Designing a helical minibinder against an HU family protein from Mitsuokella

The binder covers two adjoining areas of its target, an HU family DNA-binding protein from Mitsuokella. One is a helical face with exposed nonpolar side chains. The other is a stretch of strand and loop where isoleucines and a phenylalanine lie among positive charges. All structures and binding effects here are computed, and none was measured experimentally.

Target sequence: MVAASLSIINHPRTIEVKPMEQKTYGLPELTAEIAKQAEVSKKDAERVIKALVSFTKETVGEGNQVRIIGFGTFKKHHAEARKGHNPQNGETIDIPAIDRLMFDSKVRY

Starting binder sequence: DEYEEVEEIMNSLEEIDDELFDKMPPKLRNMMAELGILINMILVMRKKGFSPKVQRNFIKQLKKKAKEFDKKFEEFIKELARQ

The predicted pose of the binder on its target:
């Protein structure tokens, strides 16, 4: 806390008033964390992550589900075709039916 | 074999119903989710034919984390029963 305040004093033009920022972590950060936690190489951790993602996409695409105990369930969600509105002029537009992967989370904060 | 133990851990976790899960403190729920993802990783690795050495490393971590979970879960159940 105090060290952060001294850093601000030394470089005043780097002090910006910003909204709270969201961080997004990707495959490299996930790989490193799994490799550390499971005590395996980063190469093996990455292979496992990719295999899990691929299996989940294929399984859900076939109409089946992937459940991760204590976390949630990946499943297919079908949204029917419907009518929508162009927000600029109100014209009716056709929105086609879609299938997408949905995650049904058990996680609470 | 080691996969029988993986299945035993999985079946044990599945006995925790949604009502009990919702009463668990956040740290314990997070530990359960860590076990869940490890189990799924191991099962996928087996299906995809990963080397036995890689699979054993993940199973070792699963067993270690399952022990830690069991201790904390037992403490939680004892505390819940005192209410």
């Amino acid at each position: 806390m105090v060290a952060a305040s001294l850093s601000i004093i030394n470089h005043p033009r780097t002090i910006e008033v910003k909204p709270m920022e969201q961080k997004t972590y990707g495959l490299p950060e996930l790989t490193a964390e799994i490799a550390k936690q499971a005590e395996v190489s980063k190469k093996d951790a990455e292979r496992v992550i990719k295999a899990l993602v691929s299996f989940t996409k294929e399984t859900v695409g076939e109409g089946n589900q992937v459940r991760i105990i204590g976390f949630g369930t990946f499943k297919k969600h079908h949204a029917e075709a419907r009518k929508g509105h162009n927000p600029q002029n109100g014209e009716t537009i056709d929105i086609p039916a879609i299938d997408r992967l949905m995650f049904d989370s058990k996680v609470r904060y | 074999d080691e996969y029988e133990e993986v299945e035993e851990i999985m079946n044990s976790l599945e006995e925790i119903d949604d009502e009990l899960f919702d009463k668990m403190p956040p740290k314990l729920r997070n530990m359960m989710a860590e076990l869940g993802i490890l189990i799924n990783m191991i099962l996928v690795m087996r299906k995809k034919g990963f080397s036995p050495k890689v699979q054993r490393n993940f199973i070792k971590q699963l067993k270690k984390k399952a022990k830690e979970f069991d201790k904390k879960f037992e403490e939680f159940i004892k505390e819940l029963a005192r209410q």

The binder's third helix runs across both areas. Its first two helices bring acidic side chains to target Arg67, Lys106 and Arg108, while its fourth lies against the target's helical face. Each design is compared with the parent sequence, meaning the best one so far.

F21G/R29K/A33V is predicted to destabilize the complex. Binder Phe21 rests against target Gly70 and Lys106, and glycine leaves nothing to fill that space. Binder Val33 keeps alanine's contacts, while Lys29 makes no lasting ones. Losing the ring is a plausible cause, though the substitutions are not tested separately.

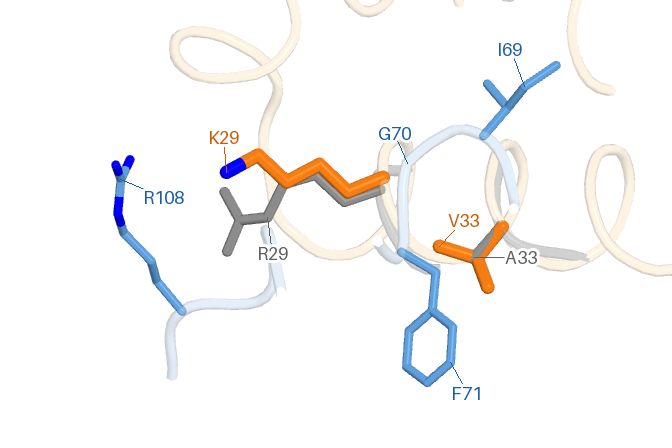
A33V and R29K near target Ile69, Gly70, Phe71 and Arg108, with old side chains gray, new ones orange and target residues blue. Dashes in these pictures mark polar contacts in a single prediction; the text goes by what most predictions agree on, which may be fewer bonds.

D22E/K47R/K48D is predicted to be tolerated. Binder Glu22 preserves the salt bridge to target Arg108, and binder Arg47 stays against target Phe55 while adding a bridge to Glu58. Position 48 remains marginal. The extra charge pair brings no net gain, so the parent sequence stays.

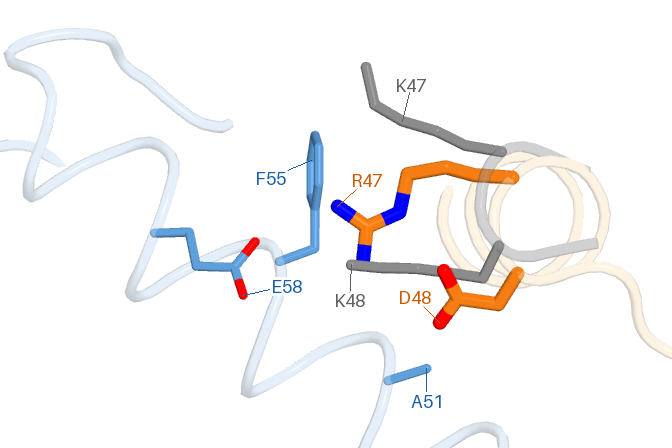
K47R and K48D beside target Ala51, Phe55 and Glu58.

With K48R/F50D, the prediction is a strongly destabilized complex. Binder Arg48 gains polar contacts with target Ser54 and Glu58. However, binder Phe50 had covered target Arg47, Val48 and Ala51, and aspartate offers only a salt bridge to Arg47. That seems a poor exchange for a broad nonpolar contact.

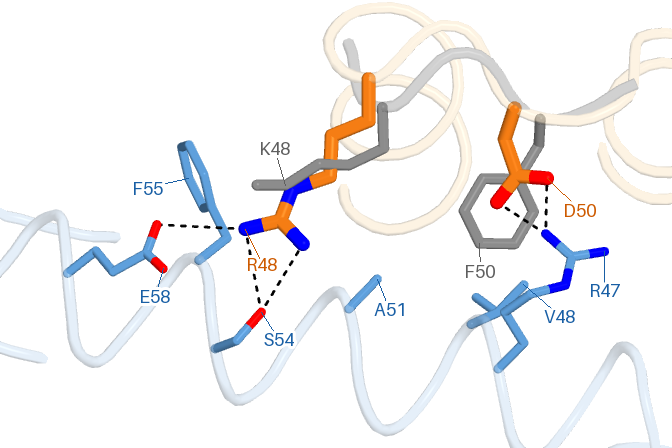
K48R and F50D with target Arg47, Val48, Ala51, Ser54, Phe55 and Glu58.

E8K/P26S/N30H is predicted to be advantageous and becomes the parent sequence. None of these positions touches the target steadily, before or after. Elsewhere, binder Asn57 and Lys60 pick up interactions with target Glu39, but the contacts do not explain how the substitutions help.

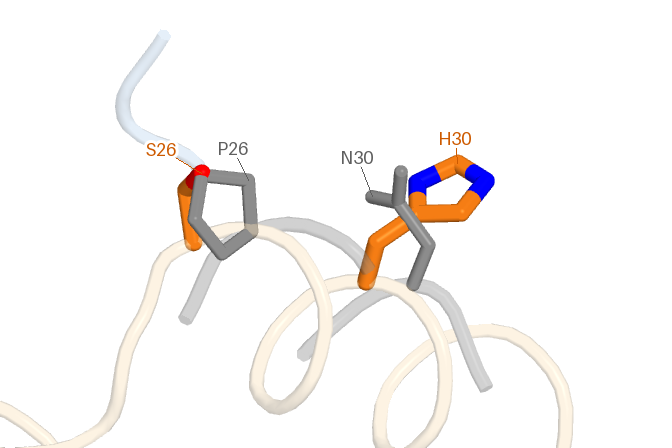
N30H and P26S, with no target residue close enough to be drawn.

M32L/A33L/N57H is predicted to be severely damaging, and no reliable bound arrangement emerges. In the parent sequence, binder Met32 touches target Ile69, Ala33 sits against target Gly70 and Phe71, and Asn57 hydrogen-bonds to the backbone of target Glu39. Leucine may be too large for position 33, though that is conjecture.

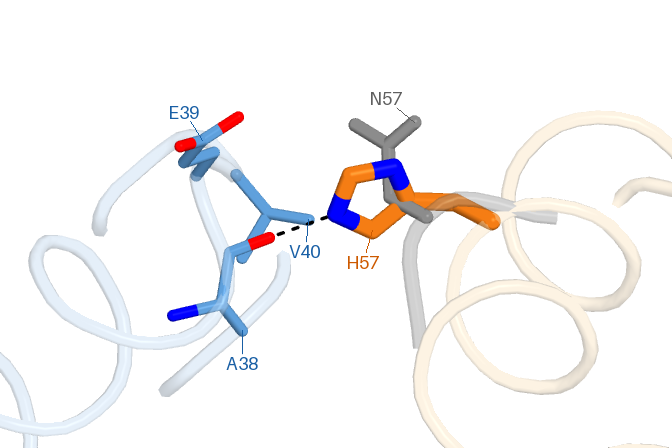
N57H next to target Ala38, Glu39 and Val40.

N40T/K48R is predicted to stabilize the complex, and both substitutions are carried forward. Binder Thr40 gives up asparagine's hydrogen bond to the backbone of target Arg67 but still contacts Ile68. Where lysine only grazed the target, binder Arg48 lies against Phe55, hydrogen-bonds to Ser54 and pairs with Glu58. Arginine's reach and flat, charged tip suit this mixed surface. Its presence here also points to F50D as the earlier liability.

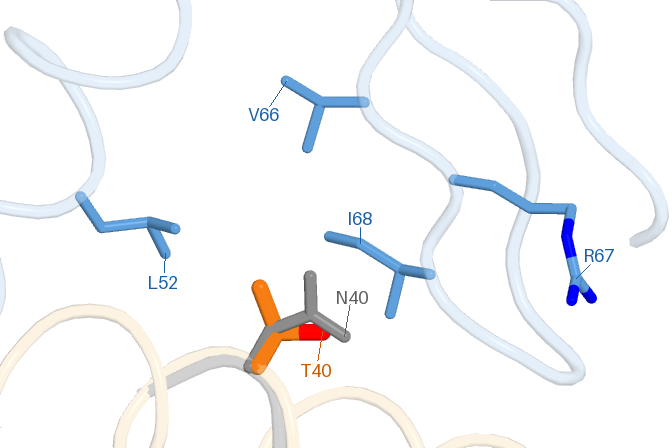
N40T among target Leu52, Val66, Arg67 and Ile68.

A33P/G36R is predicted to destabilize the complex sharply, leaving its geometry uncertain. Both positions lie in the binder's third helix, facing the target segment from Ile68 to Phe71. Proline could disrupt that helix, and arginine may not fit where glycine sat.

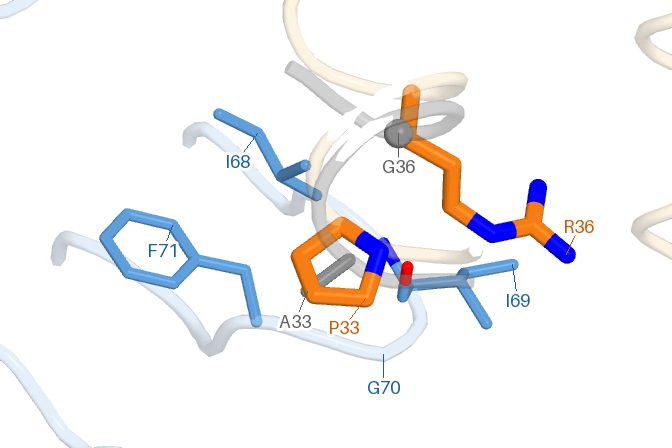
A33P and G36R facing target Ile68, Ile69, Gly70 and Phe71.

For F21Y/P25Y/F58W, heavy damage is predicted, again without a dependable model of the complex. Binder Phe58 had nestled among target Ile34, Ala38, Val40 and Val48, where tryptophan may be too bulky. The hydroxyl added at binder position 21, or the loss of the loop proline, could also matter.

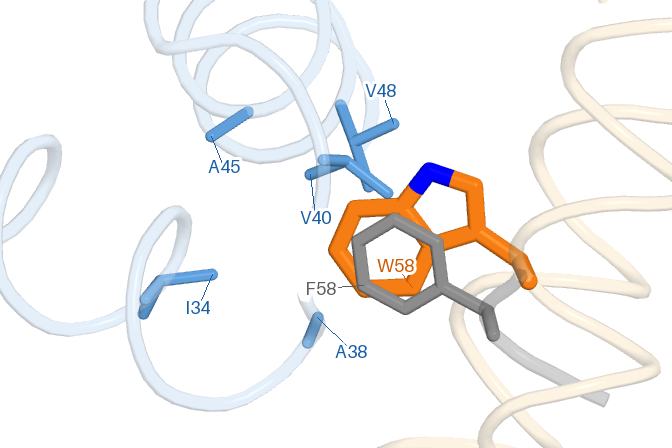
F58W amid target Ile34, Ala38, Val40, Ala45 and Val48.

K27F/R29Y/H30D is predicted to be highly damaging. Binder Tyr29 replaces a like-charge encounter with target Arg108 by a hydrogen bond, while Phe27 and Asp30 make no steady contact. Meanwhile, binder Asp18 loses target Lys106, Phe21 loses Gly70 and Ala33 loses Phe71. One attractive bond apparently cannot offset this wider loosening.

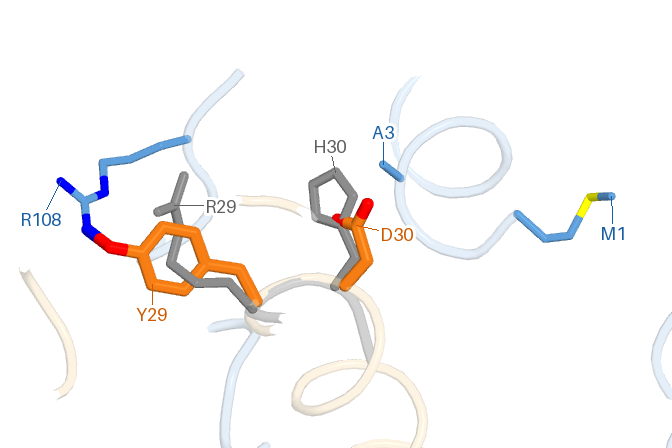
R29Y and H30D with target Met1, Ala3 and Arg108.

R29Q/N57S/Q61L is predicted to stabilize the complex, giving a new parent sequence. Neutral Gln29 removes the binder's positive charge beside target Arg108, and binder Leu61 extends glutamine's contact with target Gln37 to Ala38. Binder Ser57 surrenders the hydrogen bond to target Glu39. Among other shifts, binder His30 now engages target Arg108 and Tyr109. Less repulsion and better nonpolar packing may both contribute.

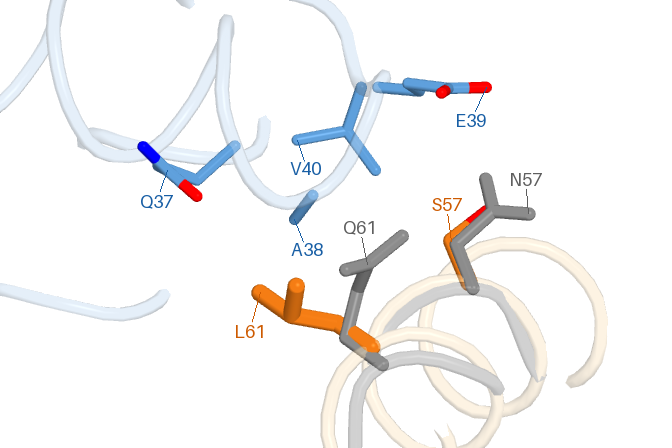
Q61L and N57S along target Gln37, Ala38, Glu39 and Val40.

Q29N/R48N/V54A leaves predicted stability about the same and is not kept. Binder Asn29 hydrogen-bonds to the backbone of target Lys106 and Arg108. Binder Asn48 loses arginine's contacts with target Ser54, Phe55 and Glu58, and Ala54 withdraws from target Asp44. Gains and losses may cancel.

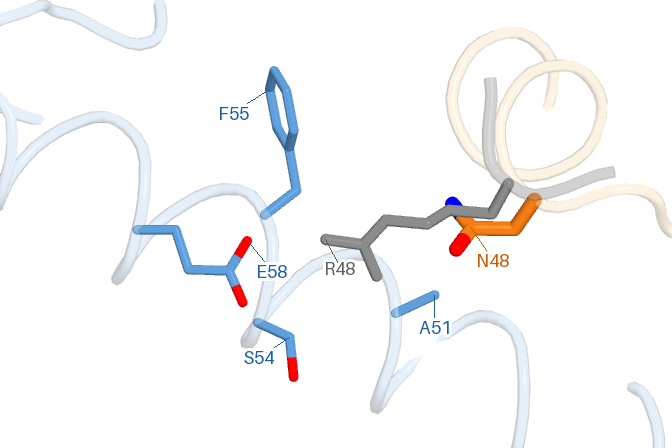
R48N opposite target Ala51, Ser54, Phe55 and Glu58.

E14V/Q29Y/G36V is predicted to destabilize the complex greatly, with no trustworthy placement of the binder. Valine cannot reproduce the salt bridge from binder Glu14 to target Arg67. At position 36, it may crowd target Ile68 and Ile69. Binder Tyr29 also appears in a second poor design, though never alone.

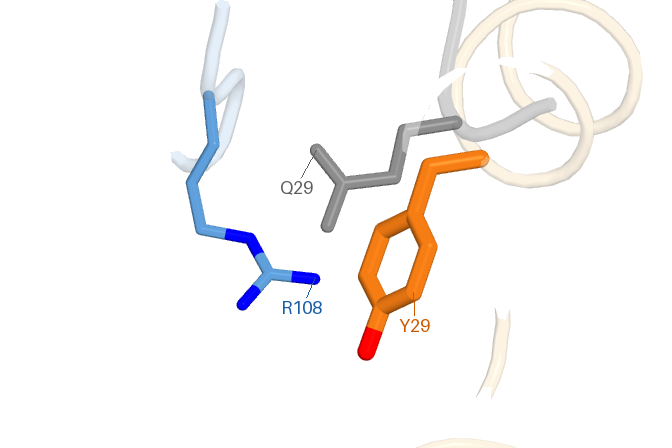
Q29Y near target Arg108.

L13I/Q29G is predicted to be tolerated, without displacing the parent sequence. Binder Ile13 meets target Ile69 as leucine did, and Gly29 removes a side chain that made little contact. Binder Glu14 loses its bridge to target Arg67, perhaps offset by new backbone hydrogen bonds to target Arg108.

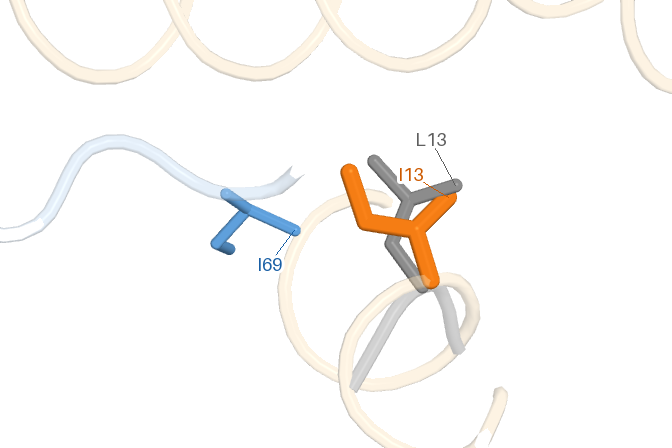
L13I against target Ile69.

The prediction for M32W/K47A/F50E is a less stable complex. Binder Trp32 broadens a faint contact to cover target Ile69, Gly70 and Lys106, but Ala47 no longer reaches target Phe55. Binder Glu50 trades the aromatic packing for a bridge to target Arg47 and sits near negatively charged Asp44, which probably adds repulsion.

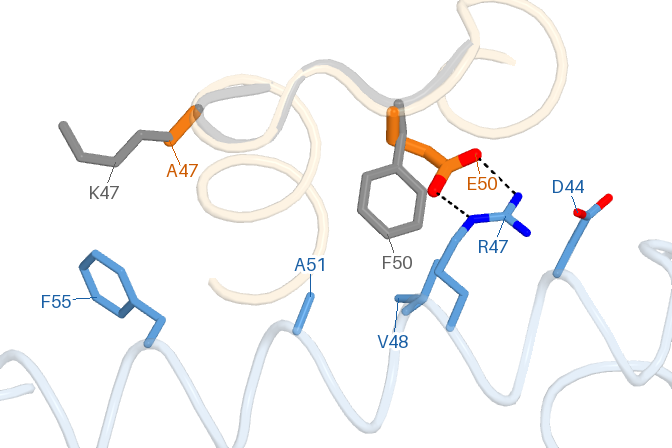
F50E and K47A with target Asp44, Arg47, Val48, Ala51 and Phe55.

M32I/F50R/L61M is predicted to be damaging. Binder Ile32 settles against target Ile69, and Met61 preserves leucine's contacts, but Arg50 finds no steady partner. Either charge at binder position 50 has now accompanied a loss, suggesting that its nonpolar packing is what matters.

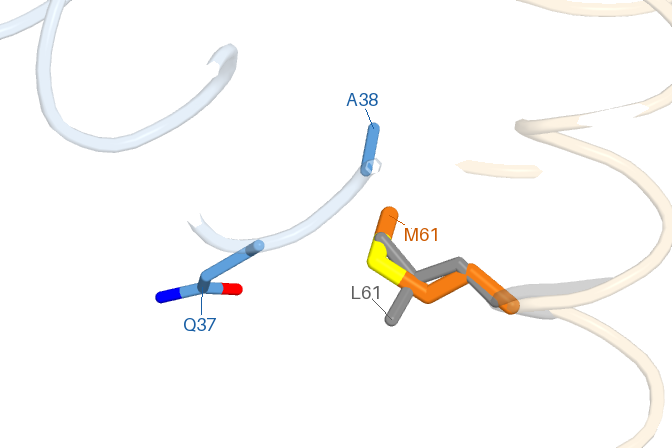
L61M beside target Gln37 and Ala38.

Q29R/T40I/F58A is predicted to destabilize the complex substantially. Binder Ile40 adds contact with target Leu52, but Arg29 restores the like charge beside target Arg108. Binder Ala58 also vacates the nonpolar patch that phenylalanine filled, which is probably costly.

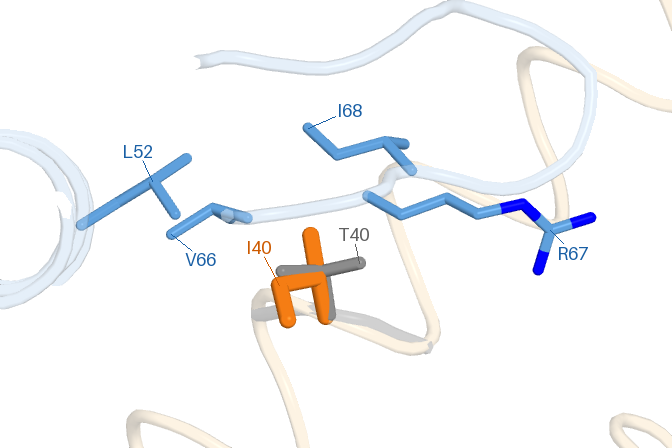
T40I among target Leu52, Val66, Arg67 and Ile68.

The best design carries E8K/P26S/R29Q/N30H/N40T/K48R/N57S/Q61L. It is predicted to form a much more stable complex than the starting binder, with a confidently modelled interface.

Final binder sequence: DEYEEVEKIMNSLEEIDDELFDKMPSKLQHMMAELGILITMILVMRKRGFSPKVQRSFIKLLKKKAKEFDKKFEEFIKELARQ

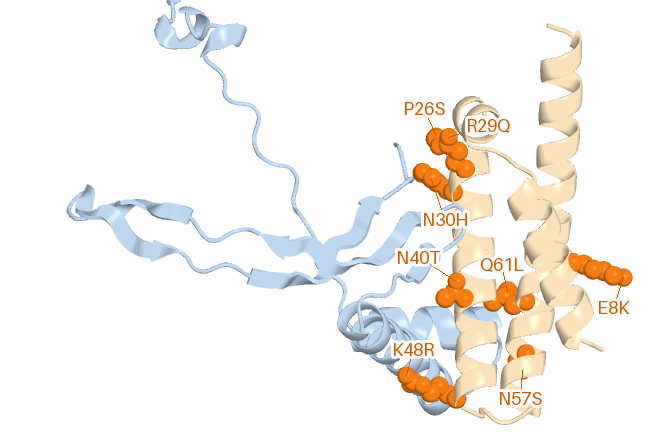
The final complex, with the target pale blue, the binder pale orange and side chains that differ from the start as orange spheres.

Because substitutions came in groups, the preferences at individual positions are inferences. On the target's helical face, the predictions favor nonpolar coverage: binder Phe50 and Phe58, supported by Met41, Val44, Met45 and Leu61. Long basic side chains at binder positions 47 and 48 suit target Phe55 and Glu58, although Arg48 appears replaceable.

On the strand and loop area, the predictions favor keeping binder Phe21, aliphatic residues at 13 and 37, and small Ala33 and Gly36, with Thr40 against target Ile68. Acidic residues at binder positions 14, 18 and 22 complement the target's positive charges, and a modest, neutral residue fits at 29. They disfavor charge at 50, shrinking or enlarging Phe58, bulk or proline at 33, larger residues at 36, and arginine or tyrosine at 29.